Engineer: The target is a transcriptional repressor from Phycisphaerae: MRNAAPAAPTSSPSDVLKRIGLRRTPVRLGVLKVLADSPQPLGVQQVLELLPEHTDTVTVYRTLNTFTTKKVVHRVRGEDRTWRYALGGSEKSSAQPHAHPHFVCETCGVVECLEASQIPPTFVRSLKVAETYEVHYPEVTLHGVCPKCHA

The starting design is a 94-residue minibinder: QLLPGLSEEEALEASREAVRAFRRQPDRSRPVRLVFRSAAGDEYTVYAALARDGRAIDVVIVDAEDNPAFFAIPVAERDLNRVRYDPNRDEDAQ

Structure prediction before any mutation:
């Protein structure tokens, strides 16, 4: 009897915007949908290519910046050293936006959010630098060869 | 907040140049993209495009890592001398 309903997210783009106090606009809804449908973090130009043809570049930069500040979106640096964007999952948004590591394949350029893993809360405390520097959050990016390229 | 290698005066001048370039192009549905180098030697890209209301030109400056560093919102399309920095404005929030 249970039909396999589409794998809808727990929060629709409209619900996300209401929760963070932003008006619904075509660009905001589009950006959230594009990121939700993507298996990988996307750069700004990739987001633009997946939005309607006349979408304003400045508005997309502004939208992604706002979503990052509101912690709906997080950033990861790609192999080309540019920022890529991905939605925060419930696990990402529940404790820390930077709590999981990312992986960048040096062979094929794939960028993955390792959402099943967390940076241990003790990681920063285990570093001697934490005794003298005020550390606000860690970011961990792994560079290497992905399973596909390693095989 | 402005990046360490880019002064507010440089950002405003790059914004004004992008707005002037936008006004010169015949197709107002397309953004202008200009690359410039700061006095500190860092490379930046400025985009200018018609704002959502169709009456102002909106600007963003990004660094070499595609990180947005500066947003400028001109007061009116016809008033280039009023380009200014407003890091806290979100034109879609009202």
């Amino acid at each position: 009897m249970r039909n396999a309903a589409p794998a809808a997210p727990t929060s629709s783009p409209s619900d996300v915007l209401k929760r963070i106090g932003l008006r619904r606009t075509p660009v905001r809804l589009g950006v959230l949908k594009v990121l939700a449908d993507s298996p990988q973090p996307l750069g700004v130009q990739q987001v633009l290519e997946l939005l309607p043809e006349h979408t304003d570049t400045v508005t997309v930069y502004r939208t992604l910046n706002t979503f990052t500040t509101k912690k709906v979106v997080h950033r990861v640096r790609g192999e080309d050293r540019t920022w890529r964007y991905a939605l925060g999952g419930s696990e990402k948004s529940s404790a820390q936006p930077h709590a999981h590591p990312h992986f960048v394949c040096e062979t094929c350029g794939v960028v993955e959010c390792l959402e099943a893993s967390q940076i241990p809360p003790t990681f920063v405390r285990s570093l001697k630098v934490a005794e003298t520097y005020e550390v606000h959050y860690p970011e961990v990016t792994l560079h290497g060869v992905c399973p596909k390229c390693h095989a | 907040q402005l990046l360490p290698g880019l002064s507010e005066e440089e950002a405003l001048e790059a914004s004004r140049e992008a707005v002037r370039a936008f006004r010169r192009q015949p197709d107002r549905s397309r953004p202008v993209r200009l690359v410039f180098r700061s006095a500190a030697g860092d490379e930046y890209t400025v985009y200018a495009a018609l704002a959502r209301d169709g009456r102002a030109i909106d600007v963003v400056i990004v660094d070499a890592e595609d990180n947005p560093a500066f947003f400028a919102i001109p007061v009116a399309e016809r008033d280039l001398n009023r380009v200014r920095y407003d890091p806290n404005r979100d034109e879609d929030a009202q």

How does it sit?

Analyst: The structures and binding effects here are all computed, and none is measured. The binder's strand residues Y47, V60, V62 and F71 lie against a target helix, around its Y61. Binder D58 forms a salt bridge with target R62, binder residues 65–67 reach target R75–W83, and binder D90 and D92 pair with target R28.

Engineer: What does P68D do to the binder loop, where proline rests on target Y61?

Analyst: Predicted binding is weaker, so the starting design remains the incumbent. The aspartate pairs with target R62 in a different pose, which probably does not repay the lost ring packing.

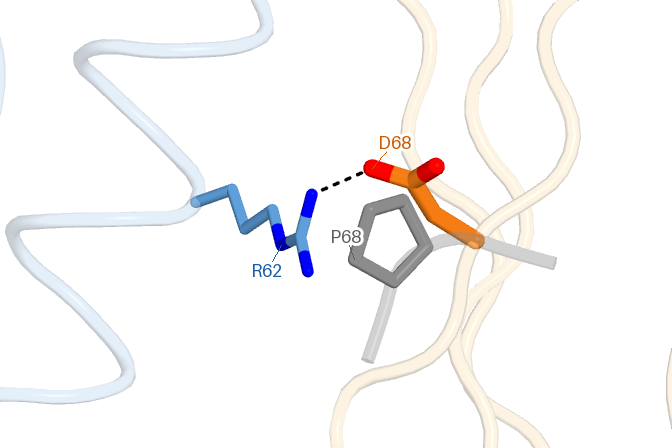
P68D near target R62, with the old side chain gray, the new one orange and target residues blue. Here and below, any dashes link polar atoms that lie close in one sampled model; the description keeps to bonds found in a majority of the models.

Engineer: And L50R, at a strand position that grazes target D56?

Analyst: Predicted affinity is higher, making this the incumbent. Arginine also only grazes target D56. Their opposite charges may help, but no salt bridge appears.

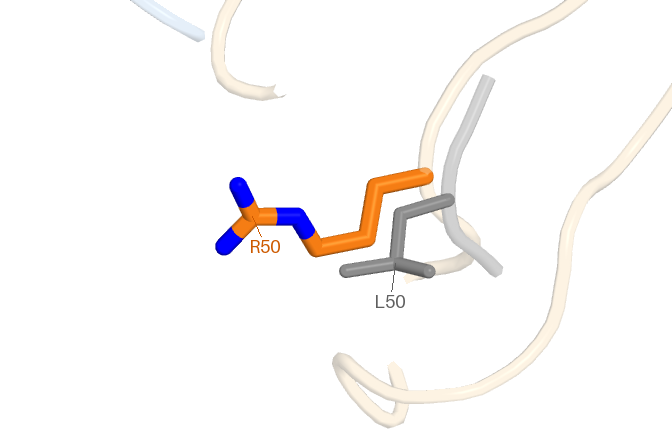
L50R, with no target residue close enough to draw.

Engineer: Next are F71V and D92E. F71 covers target Y61, R62 and N65, while D92 pairs with target R23 and R28.

Analyst: Predicted binding is much weaker. Neither replacement keeps a steady contact. Valine is probably too short to span the helix surface, though both mutations may contribute.

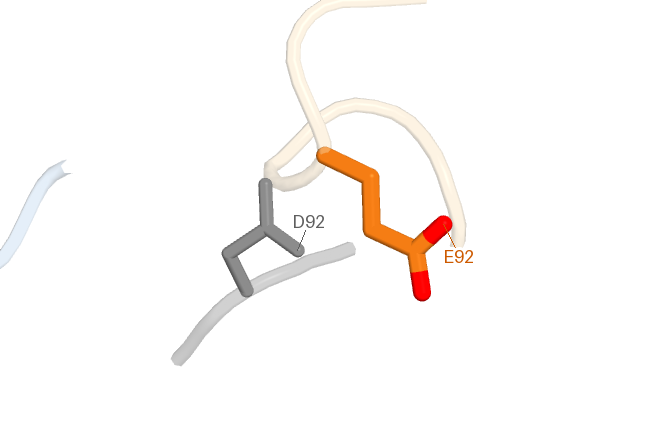
D92E, with no target residue near enough to show.

Engineer: What about V59F, V60L and D66F? V59 skims target V58 and R62, V60 packs against target V58 and Y61, and D66 hydrogen-bonds to that tyrosine.

Analyst: They are predicted to destabilize the complex greatly, and no reliable pose emerges. Three larger side chains may crowd the interface.

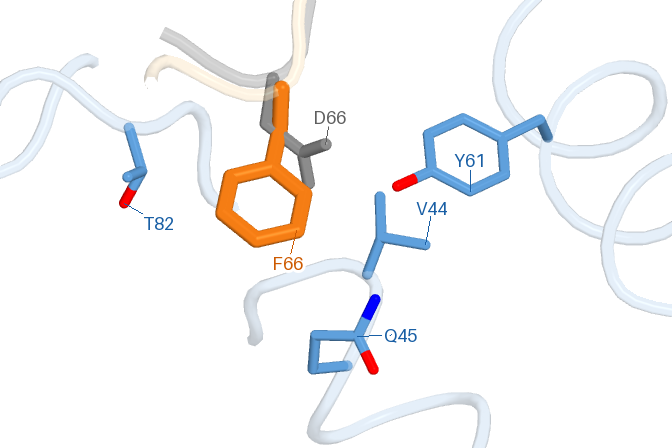
D66F with target V44, Q45, Y61 and T82.

Engineer: Consider R50Q, F71E and D86V. R50 brushes target D56, F71 lies across the target helix, and D86 brushes target R62.

Analyst: Predicted affinity is far lower, and the binder cannot be placed with confidence. Exchanging a packed ring for a charge is a plausible cause, but it is not isolated.

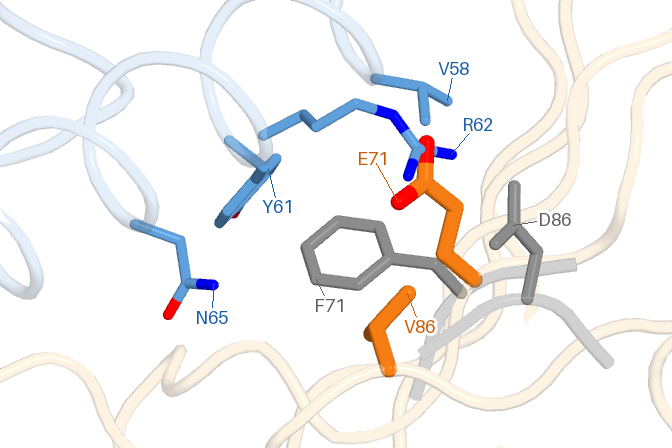
F71E and D86V, overlaid on the earlier pose, with target V58, Y61, R62 and N65.

Engineer: How about P31R, R52K and D58N? P31 touches target T57, R52 sits near target R28, and D58 bridges to target R62.

Analyst: Together they give weaker predicted binding. R31 hydrogen-bonds to target T57, but K52 still faces a positive charge, now target R23. Neutral N58 loses the salt bridge, a likely cost.

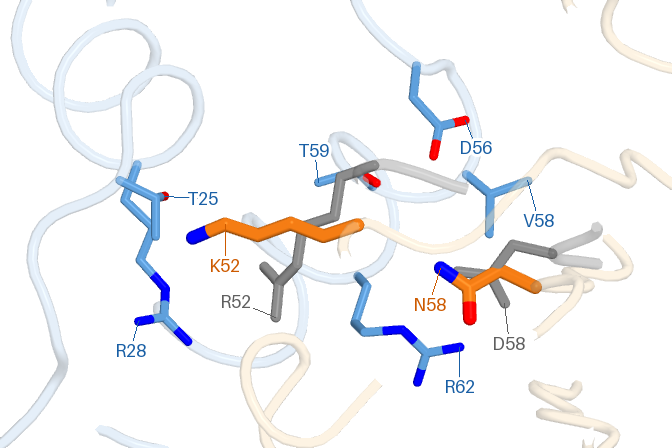
D58N and R52K with target T25, R28, D56, V58, T59 and R62.

Engineer: Then P31H, Y47I and D90M? P31 meets target T57, Y47 meets target T57 and Y61, and D90 barely reaches target L22.

Analyst: Predicted affinity is lower. I47 packs against target V58 instead, and the other two make no lasting contact. Giving up both rings' packing may explain it.

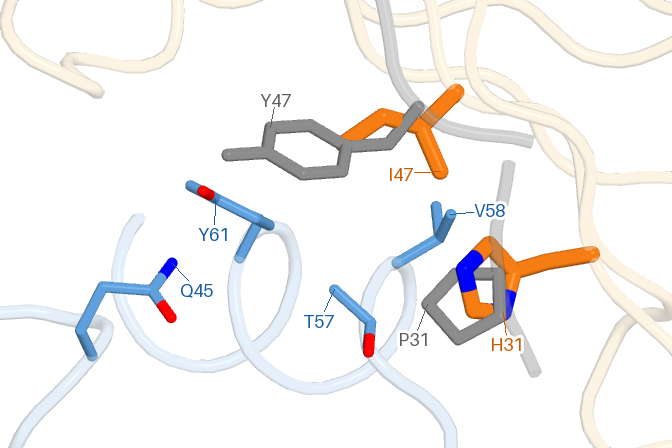
Y47I and P31H with target Q45, T57, V58 and Y61.

Engineer: D58S with D92E alters the aspartates that pair with target R62 and with target R23 and R28. What follows?

Analyst: The pair is predicted to destabilize the complex. S58 keeps only its packing against target V58, and E92 just skims target R28. The lost salt bridges probably matter, and keeping the charge at 92 does not preserve them there.

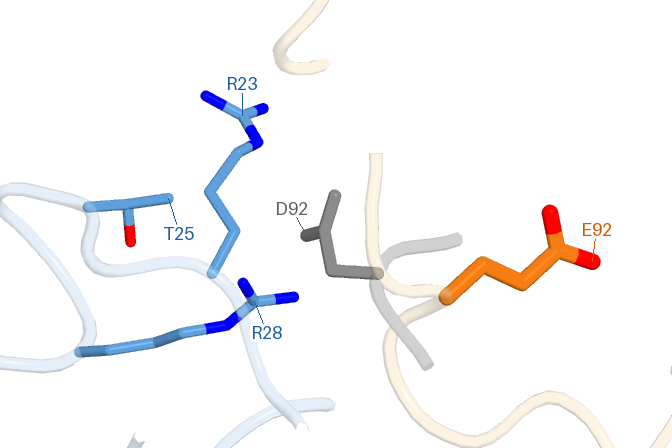
D92E with target R23, T25 and R28.

Engineer: What of R52E, D53F and E65K? R52 is near target R28, D53 has no steady partner, and E65 pairs with target R77 and bonds to the backbone of target W83.

Analyst: Predicted binding is stronger, and all three enter the incumbent. E52 hydrogen-bonds to target T25 and packs against target T59. F53 lies on target R23, T25 and R28, while K65 only brushes target D80–T82. Removing a repulsive charge and laying a ring against arginines probably suits this patch, though the credit cannot be divided.

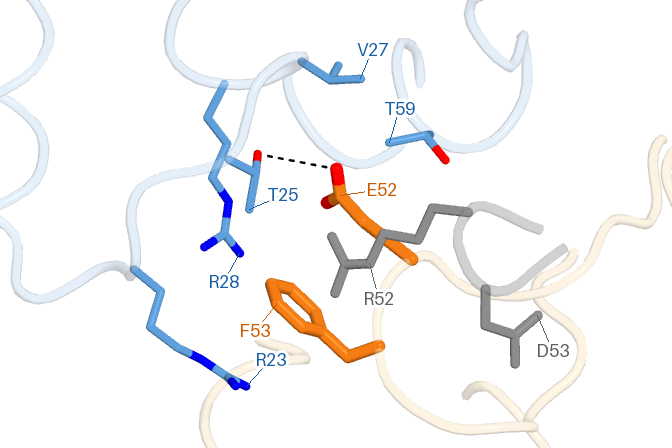
R52E and D53F with target R23, T25, V27, R28 and T59.

Engineer: Now F53L and D58L, replacing that ring and the partner of target R62?

Analyst: Predicted affinity is much lower, and the pose moves. L53 hardly reaches target R23, and L58 touches target R62 without a salt bridge. Leucine seems to replace neither a flat face nor a charge.

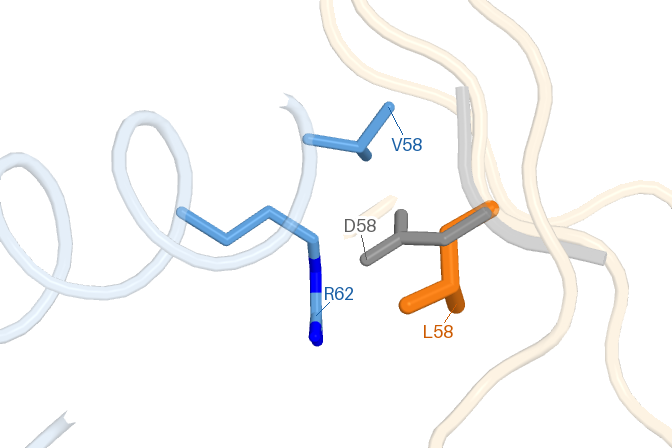
D58L with target V58 and R62.

Engineer: What happens with P31G and R89Y? P31 now only grazes target D56, and R89 grazes target R62.

Analyst: They are predicted to stabilize the complex, and both join the incumbent. Their contacts stay marginal, while binder A49 moves from target V58 to D56. Removing a positive charge near target R62 may help, but the contacts give no clear explanation.

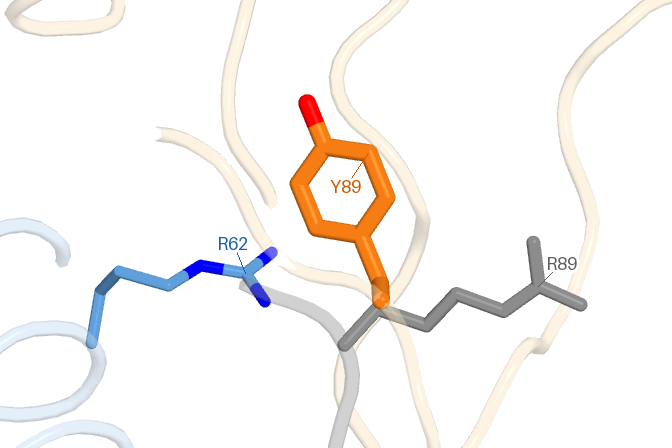
R89Y with target R62.

Engineer: And Y47F, where the tyrosine rests on target T57?

Analyst: Predicted binding is about the same, so the incumbent keeps tyrosine. Phenylalanine packs against target T57 and V58, suggesting the hydroxyl is dispensable.

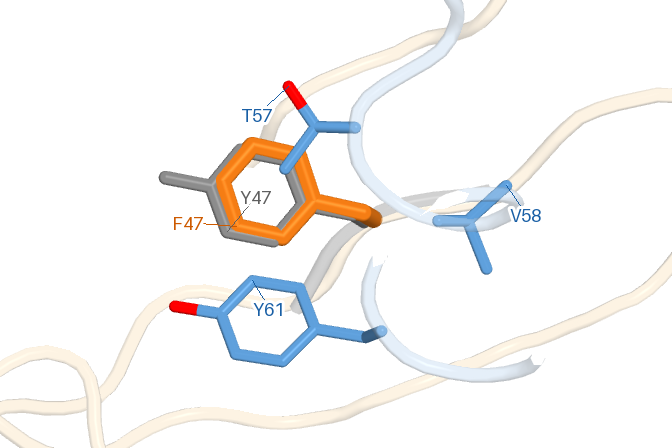
Y47F with target T57, V58 and Y61.

Engineer: What about F71M and Y89M? F71 spans target Y61, R62 and N65, and Y89 skims target R62.

Analyst: Predicted affinity is essentially unchanged, and the incumbent stays. M71 only brushes target R62, and M89 has no steady partner. New contacts elsewhere, including binder G31's backbone bond to target D56, may compensate. The ring at 71 therefore seems replaceable in this setting.

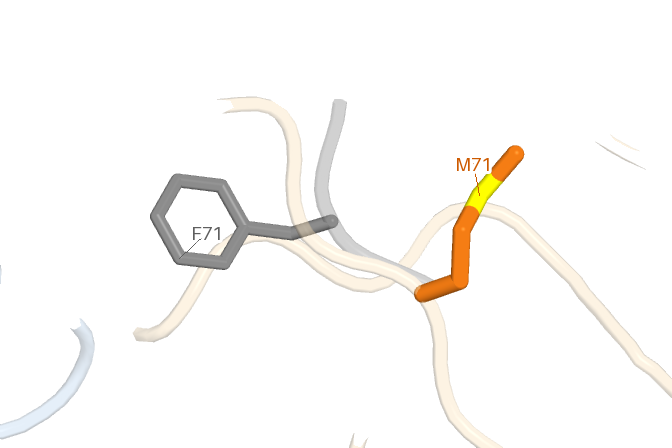
F71M, with no target residue within drawing range.

Engineer: Take R50M, F71V and D90K. Of the old residues, only F71 holds the target steadily, along its helix.

Analyst: The result is far weaker predicted binding. None of the three makes a steady contact. Valine again accompanies a large loss, but M71 also gives up packing, so the charge changes may share the blame.

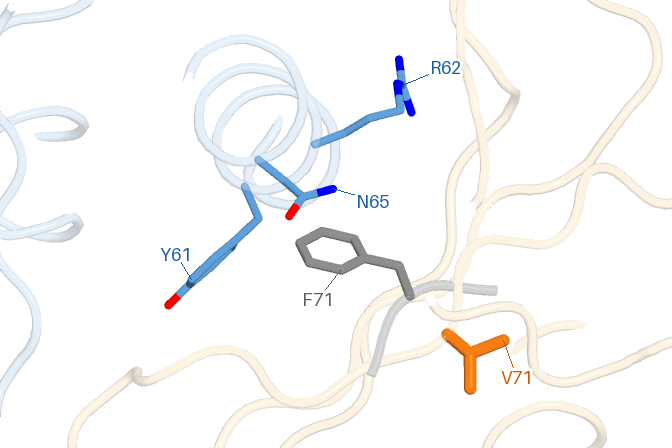
F71V with target Y61, R62 and N65.

Engineer: And F22Y in a binder helix with D86N in a loop, neither a steady contact?

Analyst: Predicted binding hardly changes, and neither is kept. Y22 stays off the target and N86 just grazes target R62, as fits mild changes away from the main contacts.

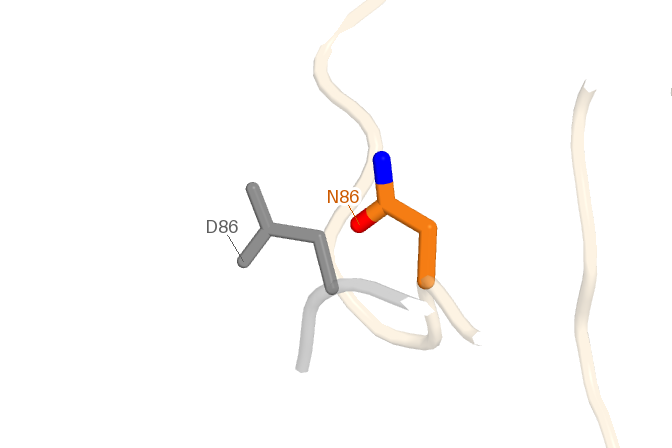
D86N, with no target residue close enough to show.

Engineer: How do Y47T, D58W and A72W fare? Y47 touches target T57, D58 pairs with target R62, and A72's backbone bonds to that arginine.

Analyst: They are predicted to destabilize the complex severely. T47 meets target V58, W58 meets target R62 with no salt bridge, and W72 loses contact. The pose shifts, perhaps because of the tryptophans' bulk, and binder F53 leaves target R28.

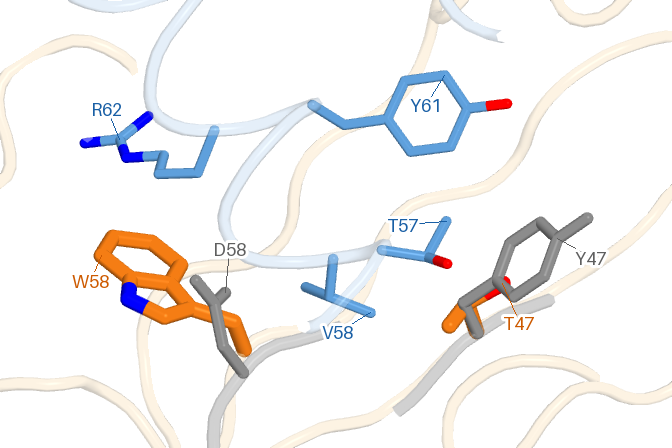
D58W and Y47T with target T57, V58, Y61 and R62.

Engineer: What of V60I, A72L and D92A? V60 sits on target V58 and Y61, A72 bonds to target R62, and D92 engages target L22, R23 and R28.

Analyst: Predicted affinity is lower. I60 and L72 retain the old contacts, but A92 keeps only target L22. Its lost salt bridges and hydrogen bond are the likeliest cause.

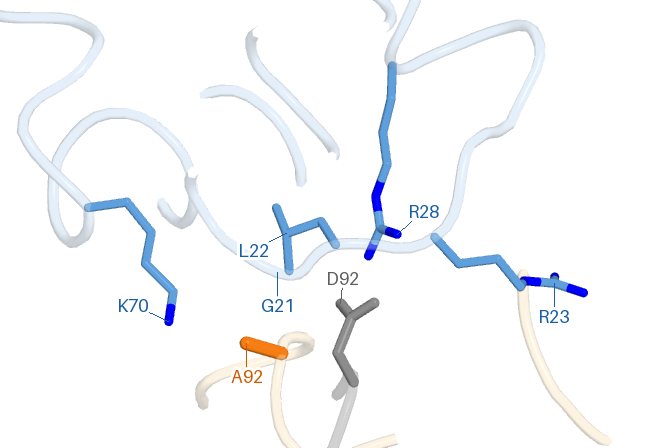
D92A with target G21, L22, R23, R28 and K70.

Engineer: And V59I, V62W and D66K? V59 skims target V58 and R62, V62 touches target Y61, and D66 meets target Q45 and Y61.

Analyst: Predicted binding is much weaker. I59 stays marginal, W62 adds target T57, and K66 keeps the backbone bond to target Y61 but loses Q45. Crowding or the reversed charge could be responsible; the contacts do not settle it.

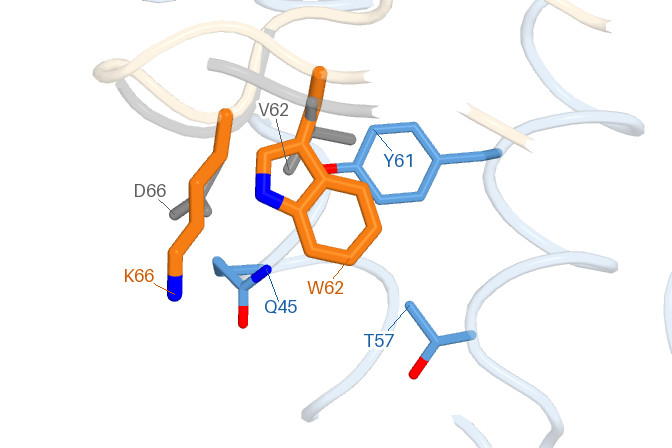
D66K and V62W with target Q45, T57 and Y61.

Engineer: Which design is best overall?

Analyst: The incumbent carrying P31G, L50R, R52E, D53F, E65K and R89Y, with a confidently modelled interface and far higher predicted affinity than the start: QLLPGLSEEEALEASREAVRAFRRQPDRSRGVRLVFRSAAGDEYTVYAARAEFGRAIDVVIVDAKDNPAFFAIPVAERDLNRVRYDPNYDEDAQ

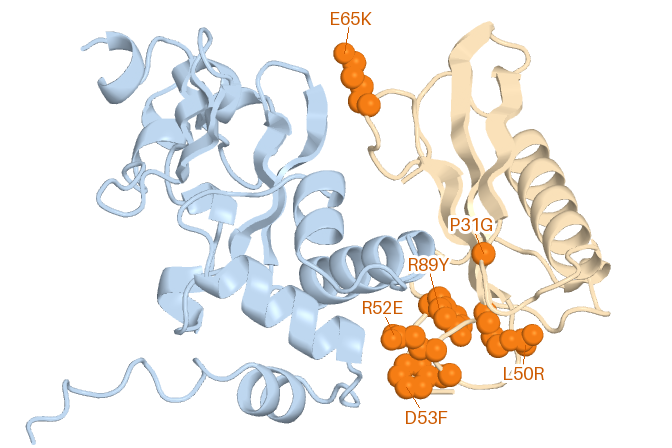
The whole final complex, with the target pale blue, the binder pale orange and side chains that differ from the start as orange spheres.

Engineer: What does this target want from a binder?

Analyst: The predictions favor compact hydrophobic residues around target V58 and Y61: binder V60, V62 and P68. Beside them go a tyrosine or phenylalanine at 47 and phenylalanine at 71, where methionine also appears tolerated. Binder D66 and N67 supply hydrogen bonds to target Y61 and the R81–W83 backbone.

The target's arginines appear to want acidic partners, with binder D58 for target R62 and binder E91 and D92 for target R23 and R28. Near target T25, the favored design places E52 and an aromatic F53, and it keeps arginine at binder position 50.

Most mutations come in groups, so individual roles are inferred. Still, the predictions argue against neutralizing binder D58, replacing D92 even with glutamate, putting valine or glutamate at 71, and crowding the binder's central strands with bulky side chains.